The binder covers a largely nonpolar surface on an IclR family transcriptional regulator from Pseudomonadota, where valine-rich strands are bordered by helices and loops. It is an 80-residue minibinder that starts with its first two helices laid against this surface. All structures here are computed rather than measured, so every effect on binding is a prediction.

Target sequence: PVAEILKNEIYKSIFLCAPVGNKVVVVSKVEFSLGNSLNIHIGQTMPLHCSASGKAILSMHSVEFQRSYRDGEVKSNPNIKEDLVNIDEELERAKRLGYAVTHGENDNQVSCIAAAVLNLRNEPVAAISAAINGEYLSPESARHYAKNLVQAARQLSARIV

Starting binder sequence: MSRRRKLRIFWRLIAIRFEFGEDINDEELENIKEFLRKFGIADEEQLERMEEYIREAKGKGEKEKLEILRRAIEEEERRE

Computed backbone of the complex, before any changes:
Amino acid sequence: PVAEILKNEIYKSIFLCAPVGNKVVVVSKVEFSLGNSLNIHIGQTMPLHCSASGKAILSMHSVEFQRSYRDGEVKSNPNIKEDLVNIDEELERAKRLGYAVTHGENDNQVSCIAAAVLNLRNEPVAAISAAINGEYLSPESARHYAKNLVQAARQLSARIV
Amino acid sequence: MSRRRKLRIFWRLIAIRFEFGEDINDEELENIKEFLRKFGIADEEQLERMEEYIREAKGKGEKEKLEILRRAIEEEERRE
């Protein structure tokens, strides 16, 4: 049961996202913190490079796919070029770790951790992310708190055929 | 990936709420329907059936919600 794995006192919220074109859409949301809901809604979309979920998904694509994504985004909106300066390093790290981390993604008082859900062909078809209170999450804390998230993503992958 | 495979993945993601024993309220249901329609993932008949299953699950315990989900997925697979 994925829910048992995701029950973690540190998680403020859990989001389940899916890639749609060059974005992710929030498909499902579970809130654990009373009275302090994040301003992220079911149906909301975000570019792949703007969220932990999107970065987790992008990190599991080929380097060629990643470059094509980056180049297409810069061509469409040159103003984001500086946002993408370190993206290659971020995606390589996320692939190596099995999860992506962001700080201040939609609320500069939270950090997010996300892990991709892969199908049988190792293609990223979804992501599970957790919001955690705090503007910054050290690499050690991120690794600690990501354990359940990565496990949950693997469990969900086993159900997708 | 085919539209049908995408819909099954979305169902699995929506169903995680049921594993937590939570209902999908009317506002959330409308948002789900809007994005499934917008991205061409479900047609109107599929959306109507999804809505019926979600309404059937409303107010039920976790076990009952998951059984309703299991039936919904099996029935959608058979309609292909």

## Candidate 1

With Ile16→Val and Ile32→Leu, the binder is predicted to hold more tightly than the starting design. In helix 1, Val16 keeps the contacts with target Val2 and Leu16 and adds target Leu156. In helix 2, Leu32 stays against target Ile42 and also reaches target Val27. Both remain aliphatic and may simply fit better, though their effects cannot be separated. Both replacements are carried forward.

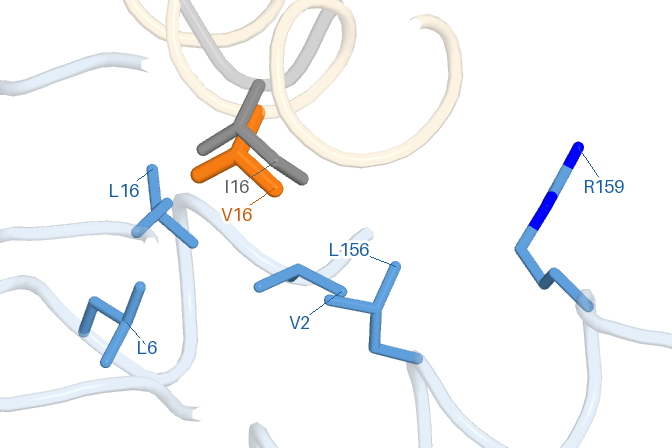
Ile16→Val is shown with the old side chain in gray, the new one in orange, and target residues including Val2, Leu16 and Leu156 in blue. Throughout, dashed lines are the polar contacts of just the one model drawn; the discussion ignores those that don't recur across predictions.

## Candidate 2

The prediction for Arg12→Glu with Leu13→Ala, both in helix 1, is strongly unfavorable. Position 12 trades a hydrogen bond to the backbone of target Arg159 for one to target Asn119. Leu13 rests on target Leu16, Val27 and Ala126, whereas alanine meets only target Ala18, probably leaving a nonpolar hollow underfilled. Neither replacement is kept.

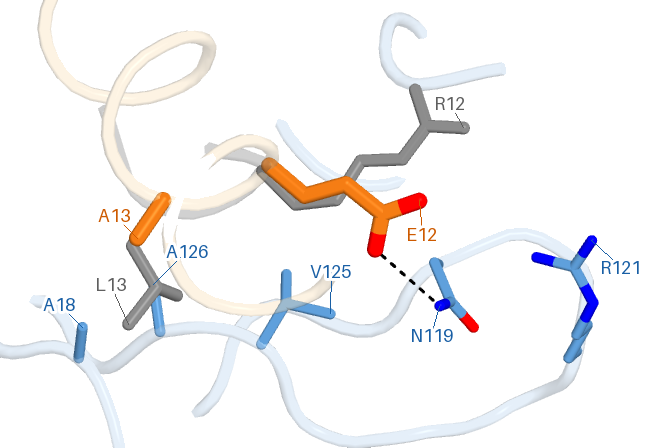
Arg12→Glu and Leu13→Ala are shown near target Ala18, Asn119 and Val125, with the old binder laid onto the new pose.

## Candidate 3

In the model, Arg17→Ser with Phe39→Met leaves the binder much worse at binding than the best design so far. Arg17, in helix 1, lies against target Ser28 and hydrogen-bonds to the backbone of target Lys29, while the short serine hardly reaches that strand. Met39, in helix 2, preserves the contact with target Val20. The binder shifts, and its Val16 leaves target Val2 and Leu16. The pair is discarded.

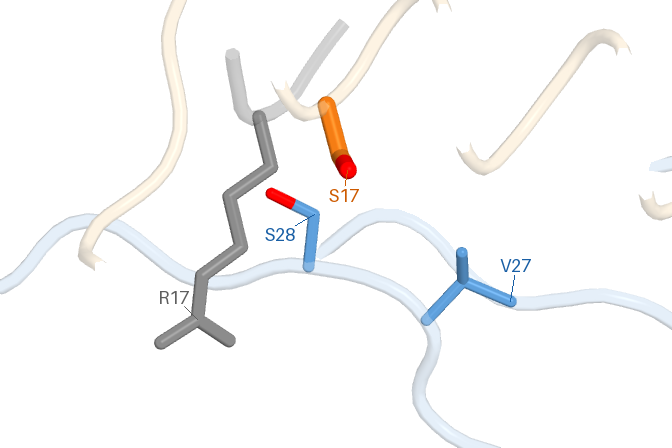
Arg17→Ser is shown beside target Val27 and Ser28, with the old binder laid onto the new pose.

## Candidate 4

Predicted binding after Glu19→Ser and Glu22→Pro is far weaker, and neither is retained. Glu19, in helix 1, hydrogen-bonds to the backbone of target Val2 and Ala3, while Glu22 in the following loop only grazes the target. The candidate cannot be placed reliably, so its contacts are unknown. Serine may be too short for those bonds, and proline may distort the loop.

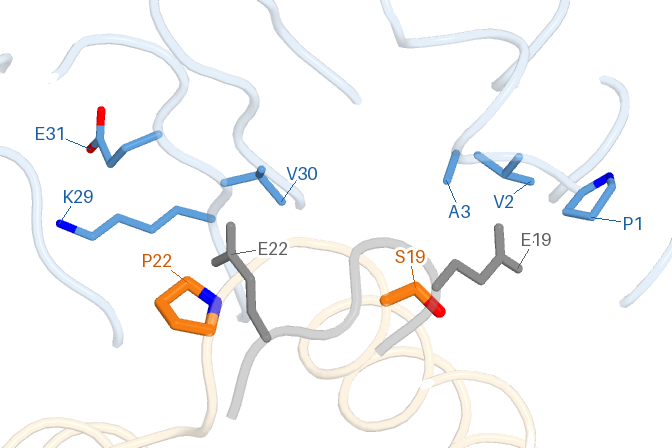
Glu19→Ser and Glu22→Pro are overlaid on the earlier pose near target Val2, Ala3 and Val30.

## Candidate 5

If tested, Leu13→Lys with Asn31→Lys is expected to fall far behind the best design so far. Beforehand, Leu13 sits among target Leu16, Val27 and Ala126, and Asn31 in helix 2 hydrogen-bonds to the backbone of target Ile42. Afterward, no dependable arrangement emerges. Burying a charge at position 13 is a plausible cause, although Lys31 may contribute. Both are dropped.

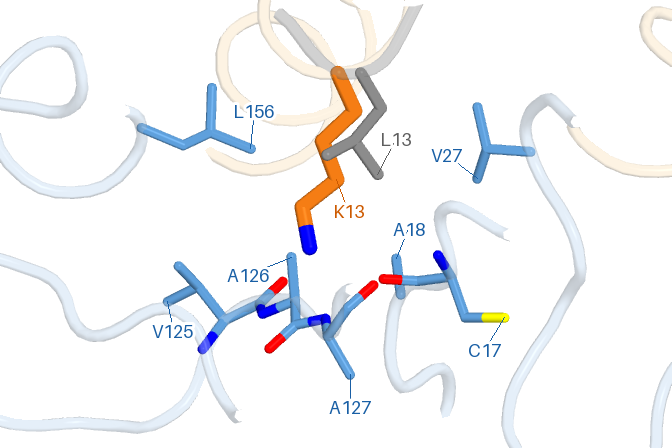
Leu13→Lys is overlaid on the earlier pose among target Ala18, Val27 and Ala126.

## Candidate 6

The computation places Phe35→Ala above the best design so far. Phe35, in helix 2, leans on target Val25, whereas alanine only brushes target Val25 and Gly43. Binder Asn31 also loses its hydrogen bond to target Ile42. These losses do not explain the gain, though the ring may have crowded the interface. The replacement is carried forward.

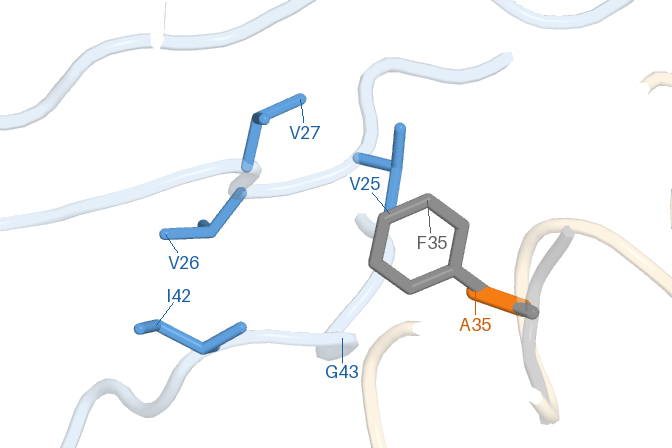
Phe35→Ala is shown facing target Val25, Val27, Ile42 and Gly43.

## Candidate 7

Arg17→His with Glu52→Lys is predicted to tighten binding. His17 lies against target Ser28, as arginine does, and adds a hydrogen bond to it. Elsewhere, binder Phe10 gains target Val20 and binder Phe20 gains target Leu6, while binder Leu32 loses target Val27. Position 52, in helix 3, has no lasting target contact in either form, so histidine is the likelier contributor, but it is not tried alone. Both are carried forward.

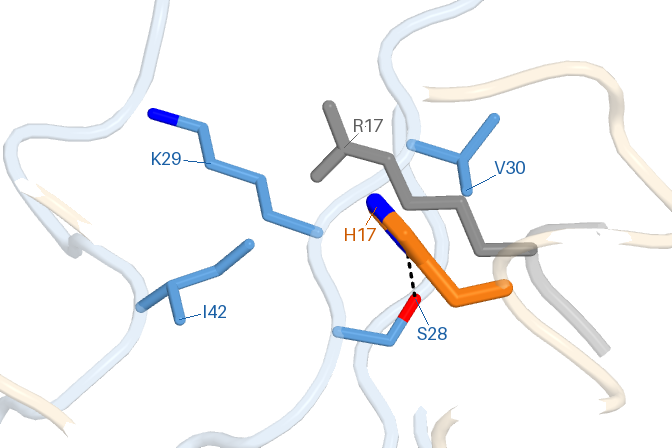
Arg17→His is shown beside target Ser28, Lys29, Val30 and Ile42.

## Candidate 8

For Ile14→Thr with Glu28→Pro, the computed verdict is strongly unfavorable. Threonine gives up the faint contact of Ile14, in helix 1, with target Val27, while Pro28 still meets target Ile42. Such small changes hardly explain the result. Proline lacks a backbone amide hydrogen and may disturb helix 2, and threonine may weaken the binder's own packing. Neither is kept.

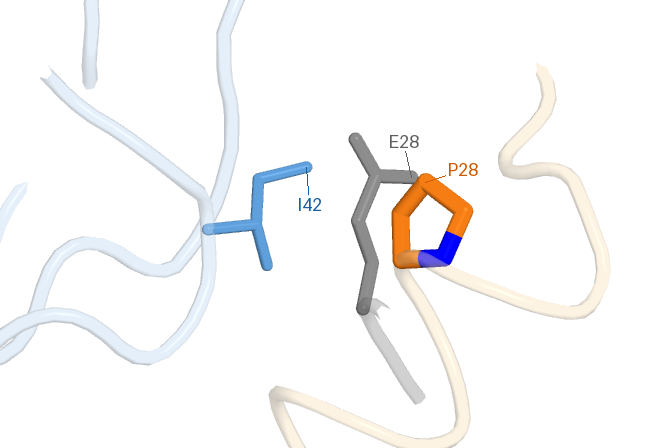
Glu28→Pro is shown next to target Ile42.

## Candidate 9

As modelled, Phe10→Leu leaves the binder about as good at binding as before. The ring in helix 1 spans target Ala18, Val20, Val25 and Val27, whereas leucine only skims the first and last of these. New contacts of binder Ile14 with target Val27 and binder Phe39 with target Lys23 may compensate. The best design so far retains Phe10.

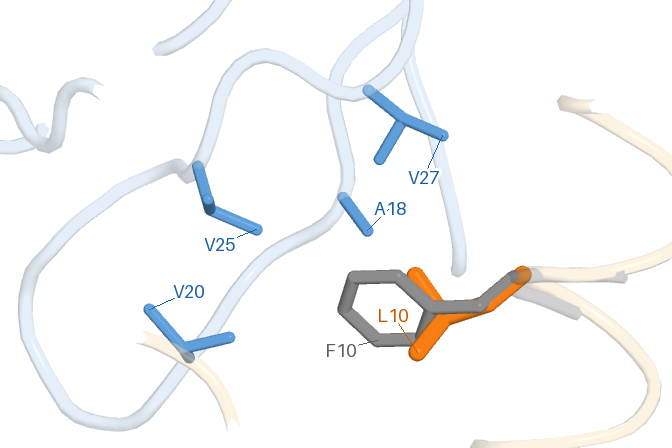
Phe10→Leu is shown over target Ala18, Val20, Val25 and Val27.

## Candidate 10

After Leu32→Phe and Phe39→Gln, computed binding is much weaker. Binder Phe32 keeps target Ile42 and exchanges target Gly43 for Val27, and Gln39 still touches target Val20. However, the binder moves, and its Met1 and Ile9 both leave target Val125. Extra bulk at position 32 or a polar group facing valine could be responsible. The pair is set aside.

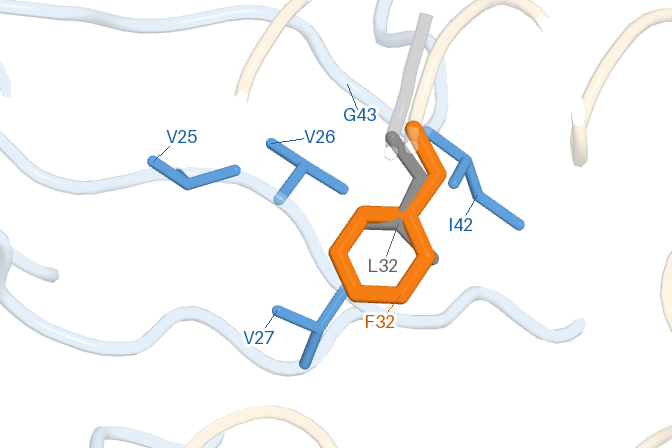
Leu32→Phe is shown near target Val27, Ile42 and Gly43.

## Candidate 11

Glu28→Asp with Leu32→Glu is expected to trail the best design so far by a wide margin. Both original helix 2 residues rest on target Ile42, and Leu32 also covers target Gly43. The candidate has no trustworthy placement. A carboxylate at position 32 would probably shed water with no charged partner in return, and the shorter Asp28 may add to the cost. Neither is adopted.

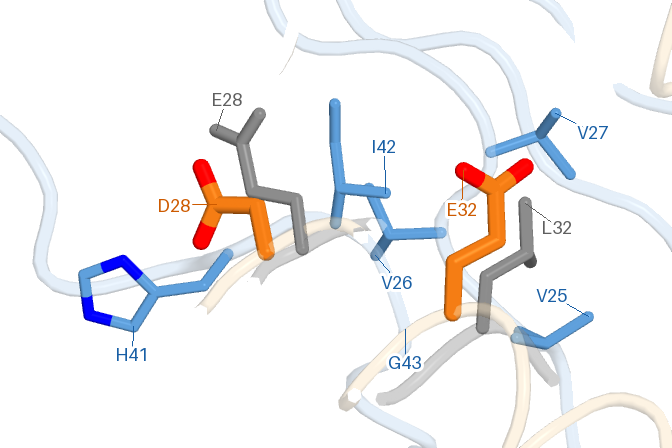
Glu28→Asp and Leu32→Glu are overlaid on the earlier pose near target Val27, Ile42 and Gly43.

## Candidate 12

Modelling puts His17→Val with Asn31→Glu far below the best design so far, and both are dropped. His17 hydrogen-bonds to target Ser28 and Asn31 touches target Gly43, but where their replacements sit is uncertain. The valine side chain cannot form that bond, and glutamate would bring a charge to the target loop. Either could matter.

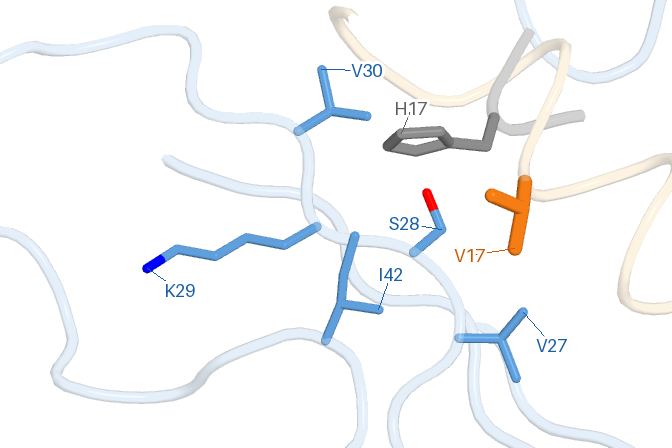
His17→Val is overlaid on the earlier pose beside target Val27, Ser28 and Lys29.

## Candidate 13

With Phe20→Ile and Leu32→Tyr, the binder is predicted to hold more loosely. Phe20, in helix 1, covers target Ala3, Leu6, Val30 and Phe32, of which isoleucine keeps only Ala3 and Val30. Binder Tyr32 retains leucine's contacts and adds a hydrogen bond to the backbone of target Val27. That bond apparently fails to offset the lost packing, or tyrosine's bulk carries its own cost. Neither is kept.

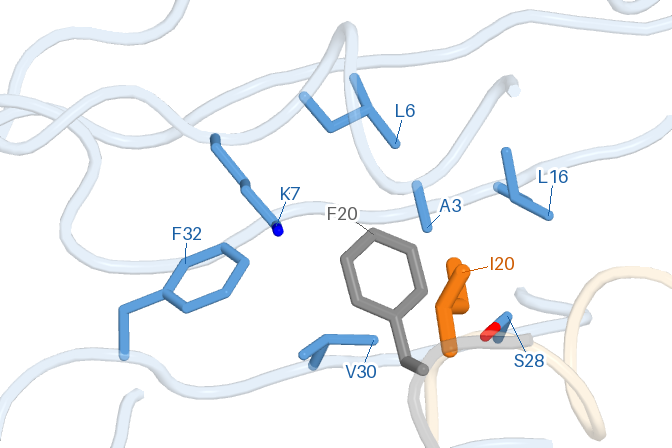
Phe20→Ile is shown among target Ala3, Leu6, Val30 and Phe32.

## Candidate 14

The predicted effect of Val16→Leu with Glu19→Leu is highly unfavorable. Binder Leu16 leaves target Val2 and reaches target Ala126, Leu156 and Ile160. Leu19 lies on target Leu156 and Arg159, without glutamate's hydrogen bonds to target Val2 and Ala3. The binder shifts, and its Ile9 loses target Val125 and Ile160. The new nonpolar contacts seem a poor substitute for the polar anchor, and the pair is discarded.

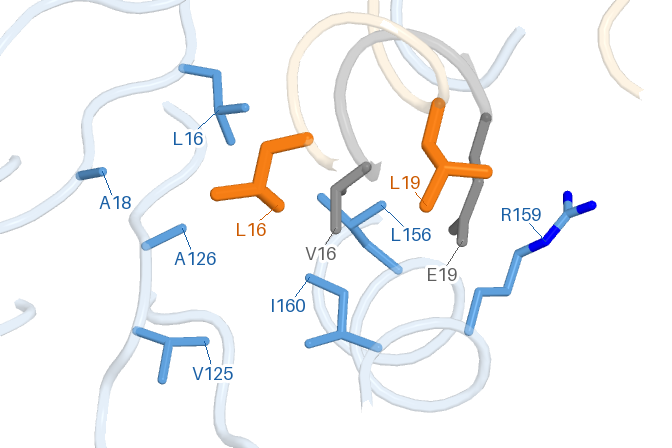
Val16→Leu and Glu19→Leu are shown near target Leu16, Leu156 and Arg159, with the old binder laid onto the new pose.

## Candidate 15

In the model, Glu22→Phe with Phe39→Leu makes the binder much worse at binding. Position 22 still meets target Val30, and position 39 still meets target Val20. The losses lie elsewhere: binder Val16 leaves target Val2, and binder Glu19 loses its bonds to the target backbone. A ring in the neighboring loop may unsettle that anchor, although removing Phe39 could also matter. Neither is retained.

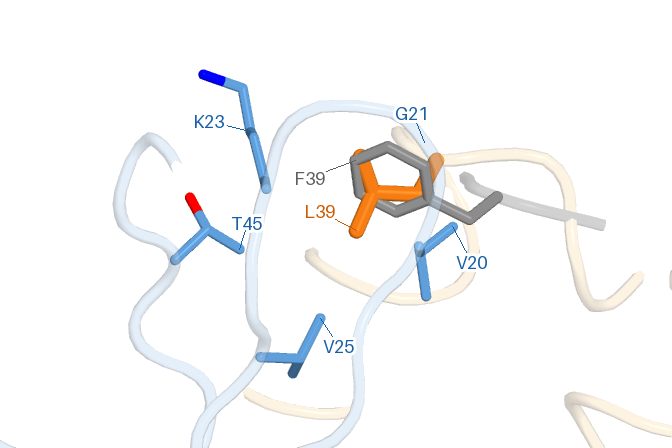
Phe39→Leu is shown near target Val20, Lys23, Val25 and Thr45.

## What the predictions favor

The overall best design is candidate 7, which carries Ile16→Val, Arg17→His, Ile32→Leu, Phe35→Ala and Glu52→Lys. It is predicted to bind far better than the starting design, and its interface is modelled with confidence.

Final binder sequence: MSRRRKLRIFWRLIAVHFEFGEDINDEELENLKEALRKFGIADEEQLERMEKYIREAKGKGEKEKLEILRRAIEEEERRE

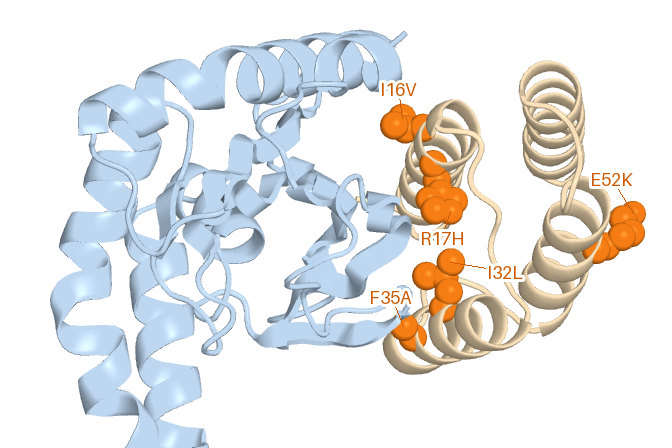
The whole final complex is shown with the target in pale blue, the binder in pale orange, and side chains that differ from the start as orange spheres.

Against this target, the predictions favor a nonpolar helical face held in register by hydrogen bonds. On binder helix 1, Ile9, Leu13 and Val16 supply aliphatic packing, Phe20 supplies a broad ring, and position 10 accepts phenylalanine or leucine. Binder His17 bonds to target Ser28, and binder Glu19 meets the backbone at the start of a target helix, a natural site for a carboxylate. On helix 2, the favored combination is leucine at 32, a small residue at 35 and phenylalanine at 39.

Most replacements come in pairs, so the individual cautions are inferences. The predictions argue against shrinking or charging binder position 13, placing a charge or a ring at 32, charging 31, putting proline at 22 or 28, giving up the rings at 20 and 39, and removing the hydrogen bonds made by 17 and 19.